Target, a DUF6894 family protein from Phyllobacterium (possibly one domain of it): MPSFRFEFHEGTKNNDITVEFIDHEAALAEAKRAAGKMLVDSAIDPAEWLIRVYNDSEELIGTIFRNDLLNG

Starting antibody Fv: VH: EVQLVESGGGLVQPGGSLRLSCAASGFNLFFSPIHWVRQAPGKGLEWVGAILRFFDSTNYADSVKGRFTISADTSKNTAYLQMNSLRAEDTAVYYCARLESSRRDSERFYWGQGTLVTVSS VL: DIQMTQSPSSLSASVGDRVTITCRASQVIDKYLAWYQQKPGKAPKLLIYAGSNLQSGVPSRFSGSGSGTDFTLTISSLQPEDFATYYCQQLRSLPLTFGQGTKVEIK

Folding the sequences together gives this model.
């Protein structure tokens, strides 16, 4: 399975995580689901964050913004 | 700055239970893997397990699988190691560590100070 | 599981000596290797990451080399504060594993 690199950004430098998914659609969908769970589970939601997702060629395949999850 | 503070160590009898805490600051533990590593007195370092809360992924060393559980409370930015069915060989200083990864192969641990667990009659 | 074999288990050396510690992985770990210094009662201190990168704040007398399976930590001129135990660690795959340690003692 191909690898995808996830950059979590919260105002300052962040940590990267590399995980395998069947394809980029699965990677983006799972990242959106996990980020949505973070918003529900957190007692204090940071006002500003985003997640950038890269494929194994270091191409940006998507960005998950906090506000996109709140609006739908 | 990244800081990790372990707490909750102490003396416990064999068969007993204990929960350790790893309070993190300077990073959001929801997206950062947290590892537990232990060191028995006079011995080397042994990896215990890890959690990546973002994808709800946990992993354990065979020596602790089924007895230890790693969890995290993102509202407190704190990870936990629940230790059950403790044995004398579990006596160790327990460290939590943040795994930092960047674009290139530059993975490194940031360590806490450790907390001592003594399992003795 | 990837086993890390560290040698020697201990050594005696004098201030000013060149010290070499080796670490061998049972499988290729590329450059996913760290070196630590540990003194009694303290957490491990990171010296070298990714095989050869010097951690910020670590004196330049420490260096790491190697890739694949064979790695070396070198202390070019041993200082009094360098008497400690040294560990290698692979970060290639779970379970993460450490060498058994090398105790560097004053001669």
């Amino acid at each position: 399975m191909p690898s995808f690199r996830f950059e979590f950004h919260e105002g300052t430098k962040n940590n990267d995580i590399t995980v395998e998914f069947i394809d980029h659609e699965a990677a983006l969908a799972e990242a959106k689901r996990a980020a949505g769970k973070m918003l529900v589970d957190s007692a204090i939601d940071p006002a500003e964050w985003l997640i950038r997702v890269y494929n194994d060629s270091e191409e940006l395949i998507g960005t998950i913004f906090r506000n996109d999850l709140l609006n739908g | 700055e990244v800081q990790l503070v372990e707490s909750g160590g102490g003396l416990v009898q064999p068969g007993g239970s204990l929960r350790l805490s790893c309070a993190a600051s300077g990073f959001n533990l929801f997206f950062s893997p947290i590892h537990w590593v232990r060191q028995a007195p006079g011995k080397g370092l042994e990896w215990v397990g890890a959690i990546l809360r973002f994808f709800d992924s946990t992993n354990y060393a065979d020596s602790v699988k089924g007895r230890f559980t790693i969890s995290a409370d993102t509202s407190k930015n704190t990870a936990y190691l629940q230790m059950n069915s403790l044995r004398a060989e579990d006596t160790a200083v327990y460290y939590c560590a943040r795994l930092e990864s960047s674009r290139r192969d530059s993975e490194r641990f940031y360590w806490g100070q450790g907390t001592l667990v003594t399992v003795s009659s | 599981d990837i086993q890390m074999t560290q040698s020697p288990s201990s050594l005696s050396a004098s201030v000013g000596d060149r010290v070499t510690i080796t670490c061998r992985a049972s499988q290729v770990i590329d450059k996913y290797l760290a070196w630590y210094q540990q003194k009694p009662g303290k957490a491990p201190k990171l010296l070298i990451y990714a095989g050869s990168n010097l951690q910020s704040g670590v004196p330049s007398r420490f260096s790491g080399s190697g890739s694949g399976t064979d790695f070396t930590l070198t202390i070019s001129s041993l200082q009094p504060e360098d008497f400690a135990t040294y560990y290698c660690q692979q970060l290639r795959s779970l379970p993460l594993t450490f060498g058994q340690g090398t105790k560097v003692e004053i001669k």

Residues are numbered sequentially along each chain, and antibody residues are marked HC (heavy chain) or LC (light chain). The site spans a hydrophobic patch between target strands (Phe6, Phe8, Ile17, Val19) and a helix (Ala31, Ala34, Ala35, Met38), with a polar stretch from Asn14 to Thr18 alongside. At the start, CDR-H1 and CDR-H2 cover the patch, while CDR-H3 hydrogen-bonds to target Asn15 and Asp16. All structures and binding outcomes here are computed predictions, and none is an experimental measurement. Each candidate is built on and compared with the template, the best design so far.

The first candidate is HC Arg53Gln/Phe55Trp, in CDR-H2. HC Arg53 forms a salt bridge with target Asp41 but lies near the like-charged Lys37, and HC Phe55 rests against target Phe6, Val19, Phe21, Glu30 and Ala34. Predicted binding is much weaker, and the template stays. No reliable complex emerges; the indole may be too large for the phenyl ring's space, or the lost salt bridge may matter.

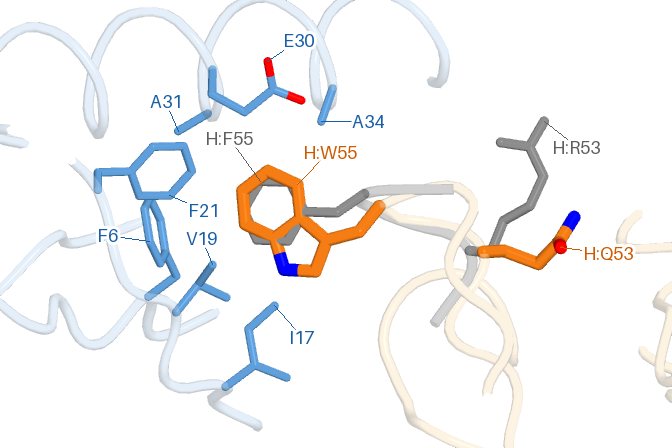
HC Arg53Gln/Phe55Trp near target Phe6, Val19, Phe21 and Ala34, with old side chains gray, new ones orange and target residues blue. Only one of the repeated predictions is pictured each time, with dashes for its possible hydrogen bonds; the text counts only contacts that most of the models share.

HC Ser101Tyr/Arg103Phe puts two aromatic rings into CDR-H3. The backbone of HC Ser101 hydrogen-bonds to target Asn15 and Asp16, while HC Arg103 lies against target Arg5 and also bonds to Asp16 through its backbone. The calculation strongly disfavors the pair, which is dropped. The binding mode becomes uncertain, perhaps because bulky rings suit this polar strand poorly, despite removing a charge repulsion.

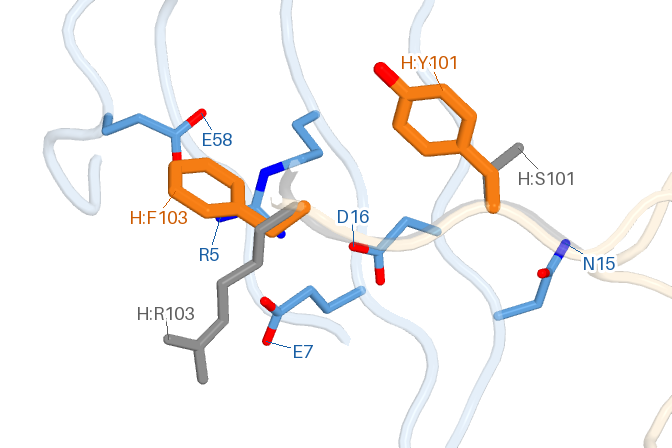
HC Ser101Tyr/Arg103Phe, overlaid on the template pose, near target Arg5, Asn15 and Asp16.

HC Phe31Thr/Ser101Glu replaces a CDR-H1 ring touching target Phe8 and the same backbone-bonded serine. Predicted binding is stronger, and this becomes the template. HC Thr31 still touches Phe8. HC Glu101 keeps the backbone bonds and adds hydrogen bonds to the side chain and backbone of target Thr18, while HC Arg98 and Arg104 gain bonds to target Asn15 and Ser3. Reaching Thr18 plausibly outweighs the like charge of nearby target Asp16, although neither swap is tested alone.

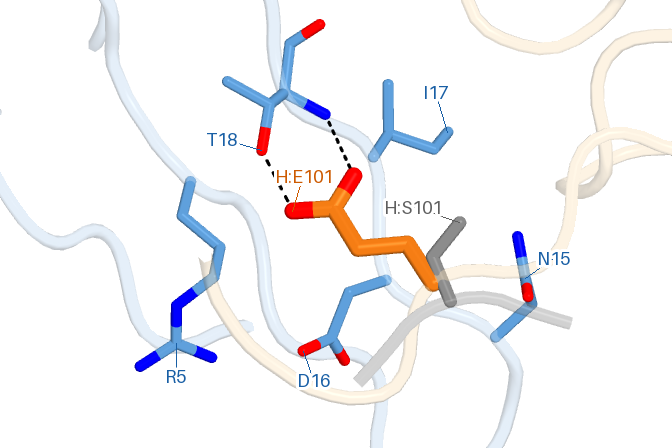
HC Ser101Glu beside target Asn15, Asp16 and Thr18.

HC Thr31Phe/Glu100Asp restores the ring next to target Phe8 and shortens a CDR-H3 residue that grazes target Asn15. The combination is computed to be highly unfavorable and is discarded. The antibody has no well-defined placement, and the contacts do not explain why, since the starting design accommodates HC Phe31.

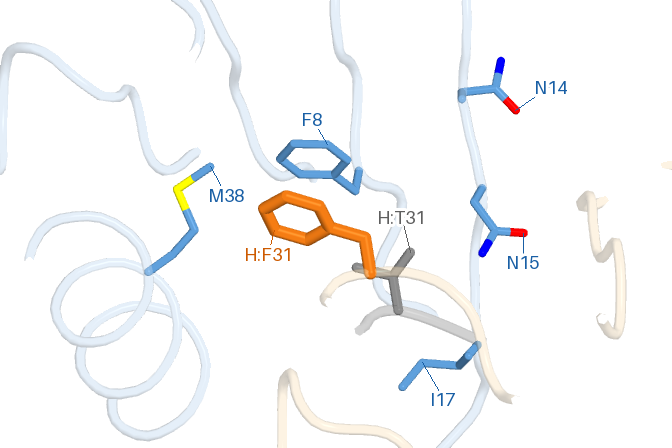
HC Thr31Phe near target Phe8, Asn15 and Met38.

Next, HC Ser32Arg/Glu101Asp/Arg104Ser is combined with LC Arg92Tyr. HC Ser32 brushes target Asn15 and HC Glu101 bonds to Thr18; HC Arg104 and LC Arg92 form salt bridges with target Glu58 and Glu20, respectively. Predicted binding is far weaker, leaving the template unchanged. No dependable structure results. Both salt bridges lose their positive partner, and aspartate may be too short to reach Thr18, but the causes cannot be separated.

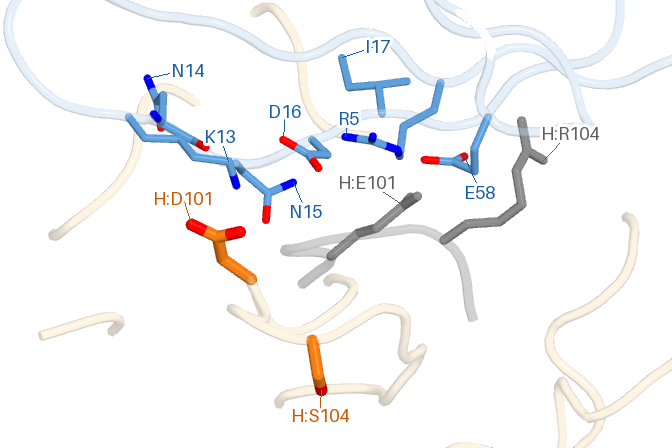
HC Glu101Asp/Arg104Ser, overlaid on the template pose, near target Arg5, Asp16 and Glu58.

HC Asp56Ile/Glu101Phe/Ser102Gly alters a salt bridge to target Lys37, the residue bonding to target Thr18, and a serine whose backbone bonds to target Lys13. The calculation heavily disfavors this candidate, and it is set aside. Its docking is unresolved. Isoleucine and phenylalanine cannot replace those polar side-chain interactions, and glycine may loosen the loop.

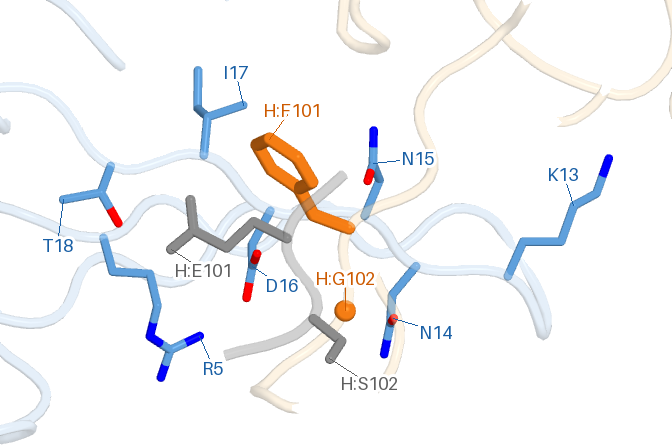
HC Glu101Phe/Ser102Gly along target Lys13 to Thr18.

In HC Phe30Thr/Leu99Ile/Arg104Thr, the outgoing phenylalanine touches target Met38, the leucine backbone bonds to target Asn15, and the arginine engages target Ser3, Asn55, Asp56 and Glu58. The set is computed to be very unfavorable and is not kept. The model finds no convincing complex, possibly because threonine supplies neither the ring's hydrophobic surface nor the arginine's reach and charge.

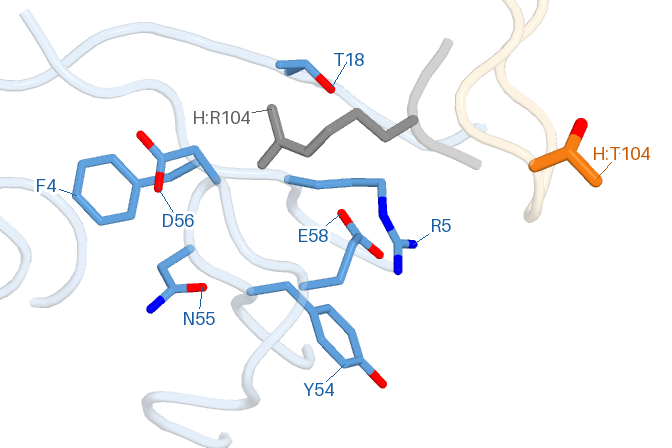
HC Arg104Thr, overlaid on the template pose, near target Arg5, Asp56 and Glu58.

HC Leu52Asn/Ser57Gln changes a CDR-H2 leucine touching target Ile17 and a serine with no persistent contact. The calculation favors the pair, and both swaps carry forward. HC Asn52 still meets Ile17, and HC Gln57 lightly contacts target Val19 and Phe21. HC Pro33 and Phe55 now also touch Ile17, although the bonds from HC Arg98 to target Asn15 and HC Arg104 to target Ser3 lapse. Closer seating around Ile17 may explain the gain.

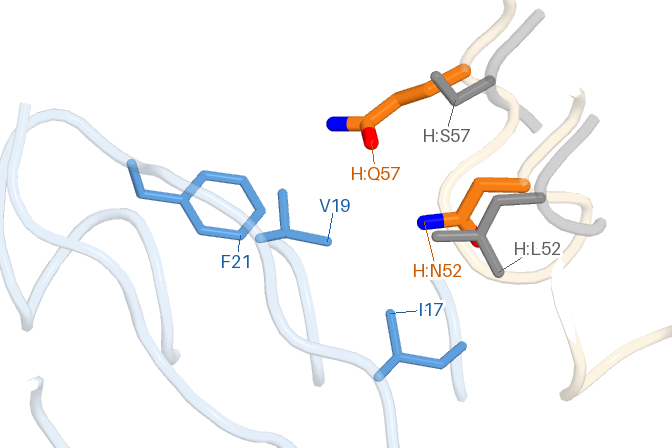
HC Leu52Asn/Ser57Gln beside target Ile17, Val19 and Phe21.

HC Thr31Lys/Pro33His/Arg53Gln/Arg103Asp involves all three heavy-chain loops. HC Thr31 contacts target Phe8 and Asn15, HC Pro33 touches Ile17, HC Arg53 sits near Lys37, and HC Arg103 skims Arg5 and Asp16. Predicted binding is much weaker, so the template stands. The complex is poorly determined. Larger polar groups may crowd Phe8 and Ile17, offsetting any benefit from removing arginines near positive target residues.

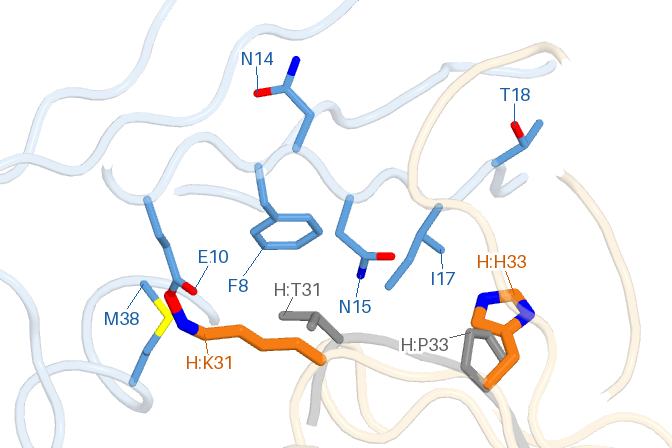
HC Thr31Lys/Pro33His near target Phe8, Asn15 and Ile17.

HC Ser32Thr/Glu101Gln comes with LC Ser52Thr. HC Ser32 is marginally in contact with target Asn15, HC Glu101 bonds to Asn15, Asp16 and Thr18, and LC Ser52 has no lasting target contact. These swaps are computed to be favorable and enter the template. The new residues make the same contacts; HC Arg104 regains its bond to target Ser3, and HC Thr31 loses one to Asn15. Glutamine probably helps by keeping glutamate's reach without a negative charge beside Asp16, though it is not tested separately.

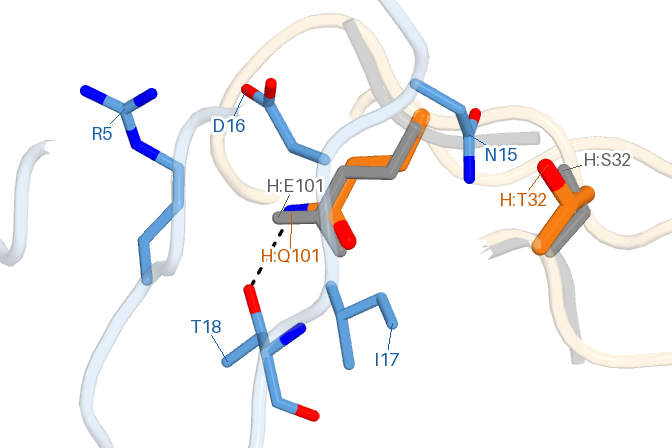
HC Ser32Thr/Glu101Gln beside target Asn15, Asp16 and Thr18.

HC Asp56Tyr/Gln101Phe replaces the salt-bridge partner of target Lys37 and the amide bonding to target Thr18. The calculation disfavors it by a wide margin, and the template is retained. No trustworthy arrangement appears. As with the earlier paired swaps at these positions, losing both polar interactions is a likely cause, with the share of each unknown.

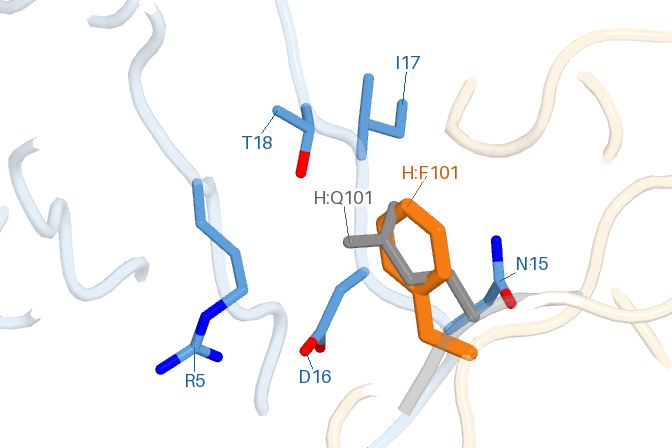
HC Gln101Phe, overlaid on the template pose, near target Asp16 and Thr18.

HC Thr31Ala/Phe54Ile shrinks two residues that touch target Phe8; HC Phe54 also lies against target Ala34, Ala35 and Ile51. Predicted binding is far weaker, and neither swap is adopted. The antibody's position is left in doubt. A short, branched isoleucine probably cannot fill the space between helix and strands as the ring does, and alanine may leave a further gap.

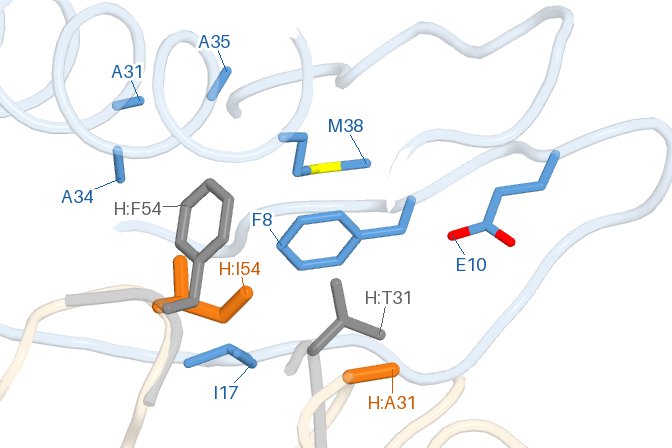
HC Thr31Ala/Phe54Ile, overlaid on the template pose, near target Phe8, Ala34 and Ala35.

In HC Pro33Thr/Glu100Val/Arg104Lys/Glu107Gln, the proline touches target Ile17, HC Glu100 grazes target Asn15, the arginine forms salt bridges with target Asp56 and Glu58, and HC Glu107 has no stable contact. Predicted binding is stronger, giving a new template. HC Lys104 keeps the salt bridge to target Asp56, bonds to Ser3 and touches Thr18, while the other new residues make faint contact or none. HC Asn28 and Thr31 gain bonds to target Asn15 as HC Leu99 and Gln101 lose theirs, and HC Arg53 trades its repulsion with target Lys37 for a backbone bond. Removing two negative charges while keeping the positive one may suit this acidic target.

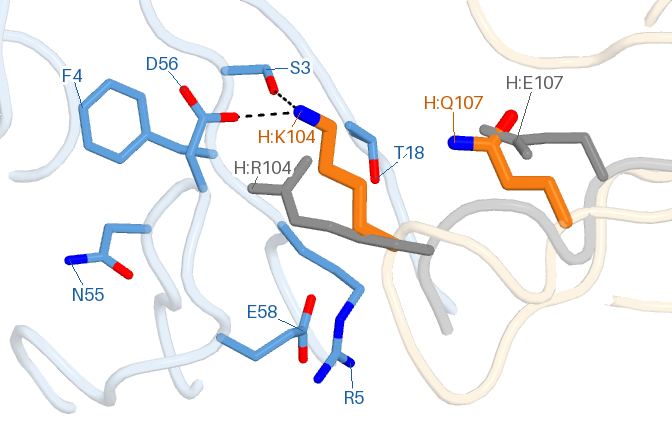
HC Arg104Lys/Glu107Gln near target Ser3, Thr18, Asp56 and Glu58.

HC Asn28Tyr/Phe55Tyr/Arg98Lys affects an asparagine bonding to target Asn15 and Ile44, a ring surrounded by target Phe6, Ile17, Val19, Phe21 and the helix, and an arginine bonding to target Asn14 and Asn15. The result is computed to be strongly unfavorable, and the template holds. No credible docking is obtained. The added hydroxyl at HC position 55 may fit its largely nonpolar surroundings badly, and the other swaps could disturb the bonds around Asn15.

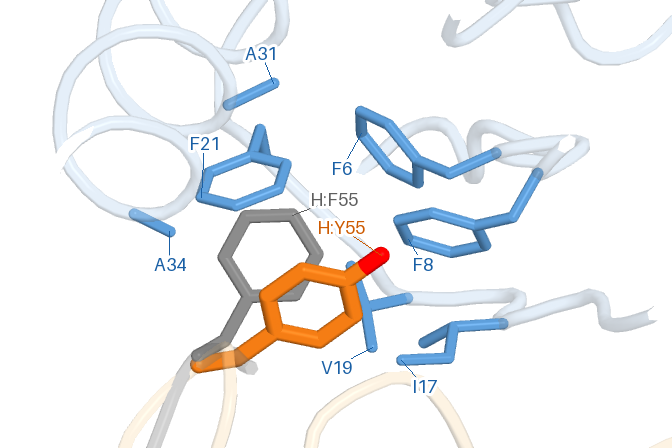
HC Phe55Tyr, overlaid on the template pose, among target Phe6, Ile17, Val19 and Phe21.

HC Thr32Val/Phe54Leu changes a threonine against target Asn15 and a ring contacting target Phe8, Ile17, Ala31, Ala34, Ala35, Met38 and Ile51. The calculation strongly disfavors the pair, which is not carried forward. HC Val32 still touches Asn15, but HC Leu54 reaches only Phe8, Ile17 and Ala34. Backbone bonds to target Lys37 also disappear, as does the contact of framework HC Thr74 with target Ile44. Together with the isoleucine candidate, this suggests that smaller aliphatic side chains underfill the pocket.

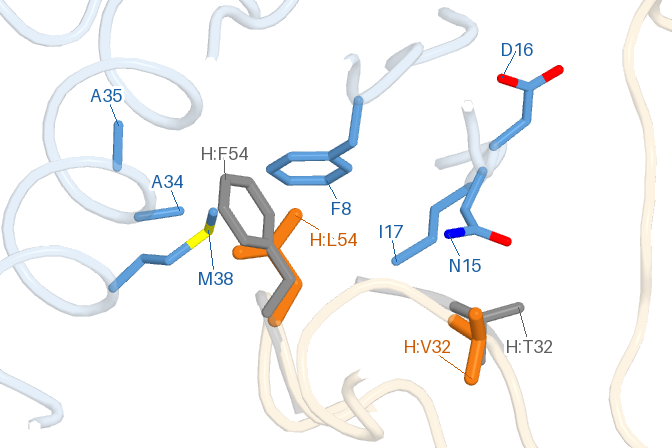
HC Thr32Val/Phe54Leu near target Phe8, Asn15, Ile17, Ala34 and Met38.

HC Phe30Val/Phe55Tyr swaps a ring lying on target Lys37, Met38 and Ile44 and, again, the ring beside target Phe6, Val19 and Phe21. Predicted binding is much weaker, and the template remains. The model cannot place the antibody with assurance. Valine probably covers too little of the helix end, and tyrosine may again bring a hydroxyl into a hydrophobic space.

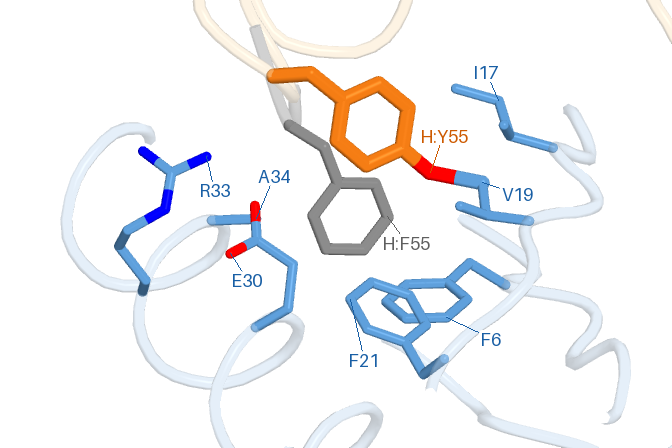
HC Phe55Tyr among target Phe6, Val19, Phe21 and Ala34.

The best design overall carries HC Phe31Thr/Ser32Thr/Pro33Thr/Leu52Asn/Ser57Gln/Glu100Val/Ser101Gln/Arg104Lys/Glu107Gln and LC Ser52Thr. Its predicted binding is far stronger than that of the starting Fv, and its interface is modelled with confidence.

Final sequence: VH: EVQLVESGGGLVQPGGSLRLSCAASGFNLFTTTIHWVRQAPGKGLEWVGAINRFFDQTNYADSVKGRFTISADTSKNTAYLQMNSLRAEDTAVYYCARLVQSRKDSQRFYWGQGTLVTVSS VL: DIQMTQSPSSLSASVGDRVTITCRASQVIDKYLAWYQQKPGKAPKLLIYAGTNLQSGVPSRFSGSGSGTDFTLTISSLQPEDFATYYCQQLRSLPLTFGQGTKVEIK

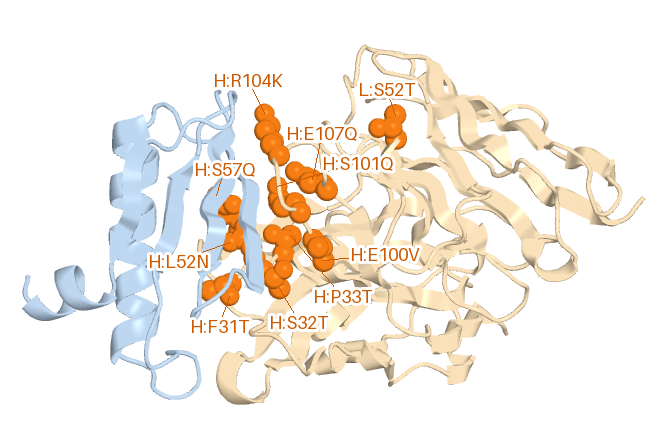
The final complex, with the target pale blue, the antibody pale orange and side chains that differ from the start as orange spheres.

For this target, the predictions favor a phenylalanine core flanked by polar contacts, with the caution that every swap is tested alongside others. HC Phe54 and Phe55 fill the patch between the target's helix and strands, and HC Phe30 covers target Met38 and Ile44. Candidates with smaller residues at HC 30 or 54, or with tyrosine or tryptophan at HC 55, are all disfavored.

Around that core, the calculation favors threonine at HC 31 and 32, with HC Asn28 and Arg98 hydrogen-bonding to target Asn15. HC 101 is best served by a long polar side chain that reaches target Thr18, preferably neutral glutamine, and aromatic residues there are best avoided. HC Asp56 supplies a negative charge for target Lys37, and HC 104 a long positive side chain for the target's Asp56 and Glu58 loop. Replacing either with an uncharged residue accompanies much weaker predicted binding in every candidate that does so.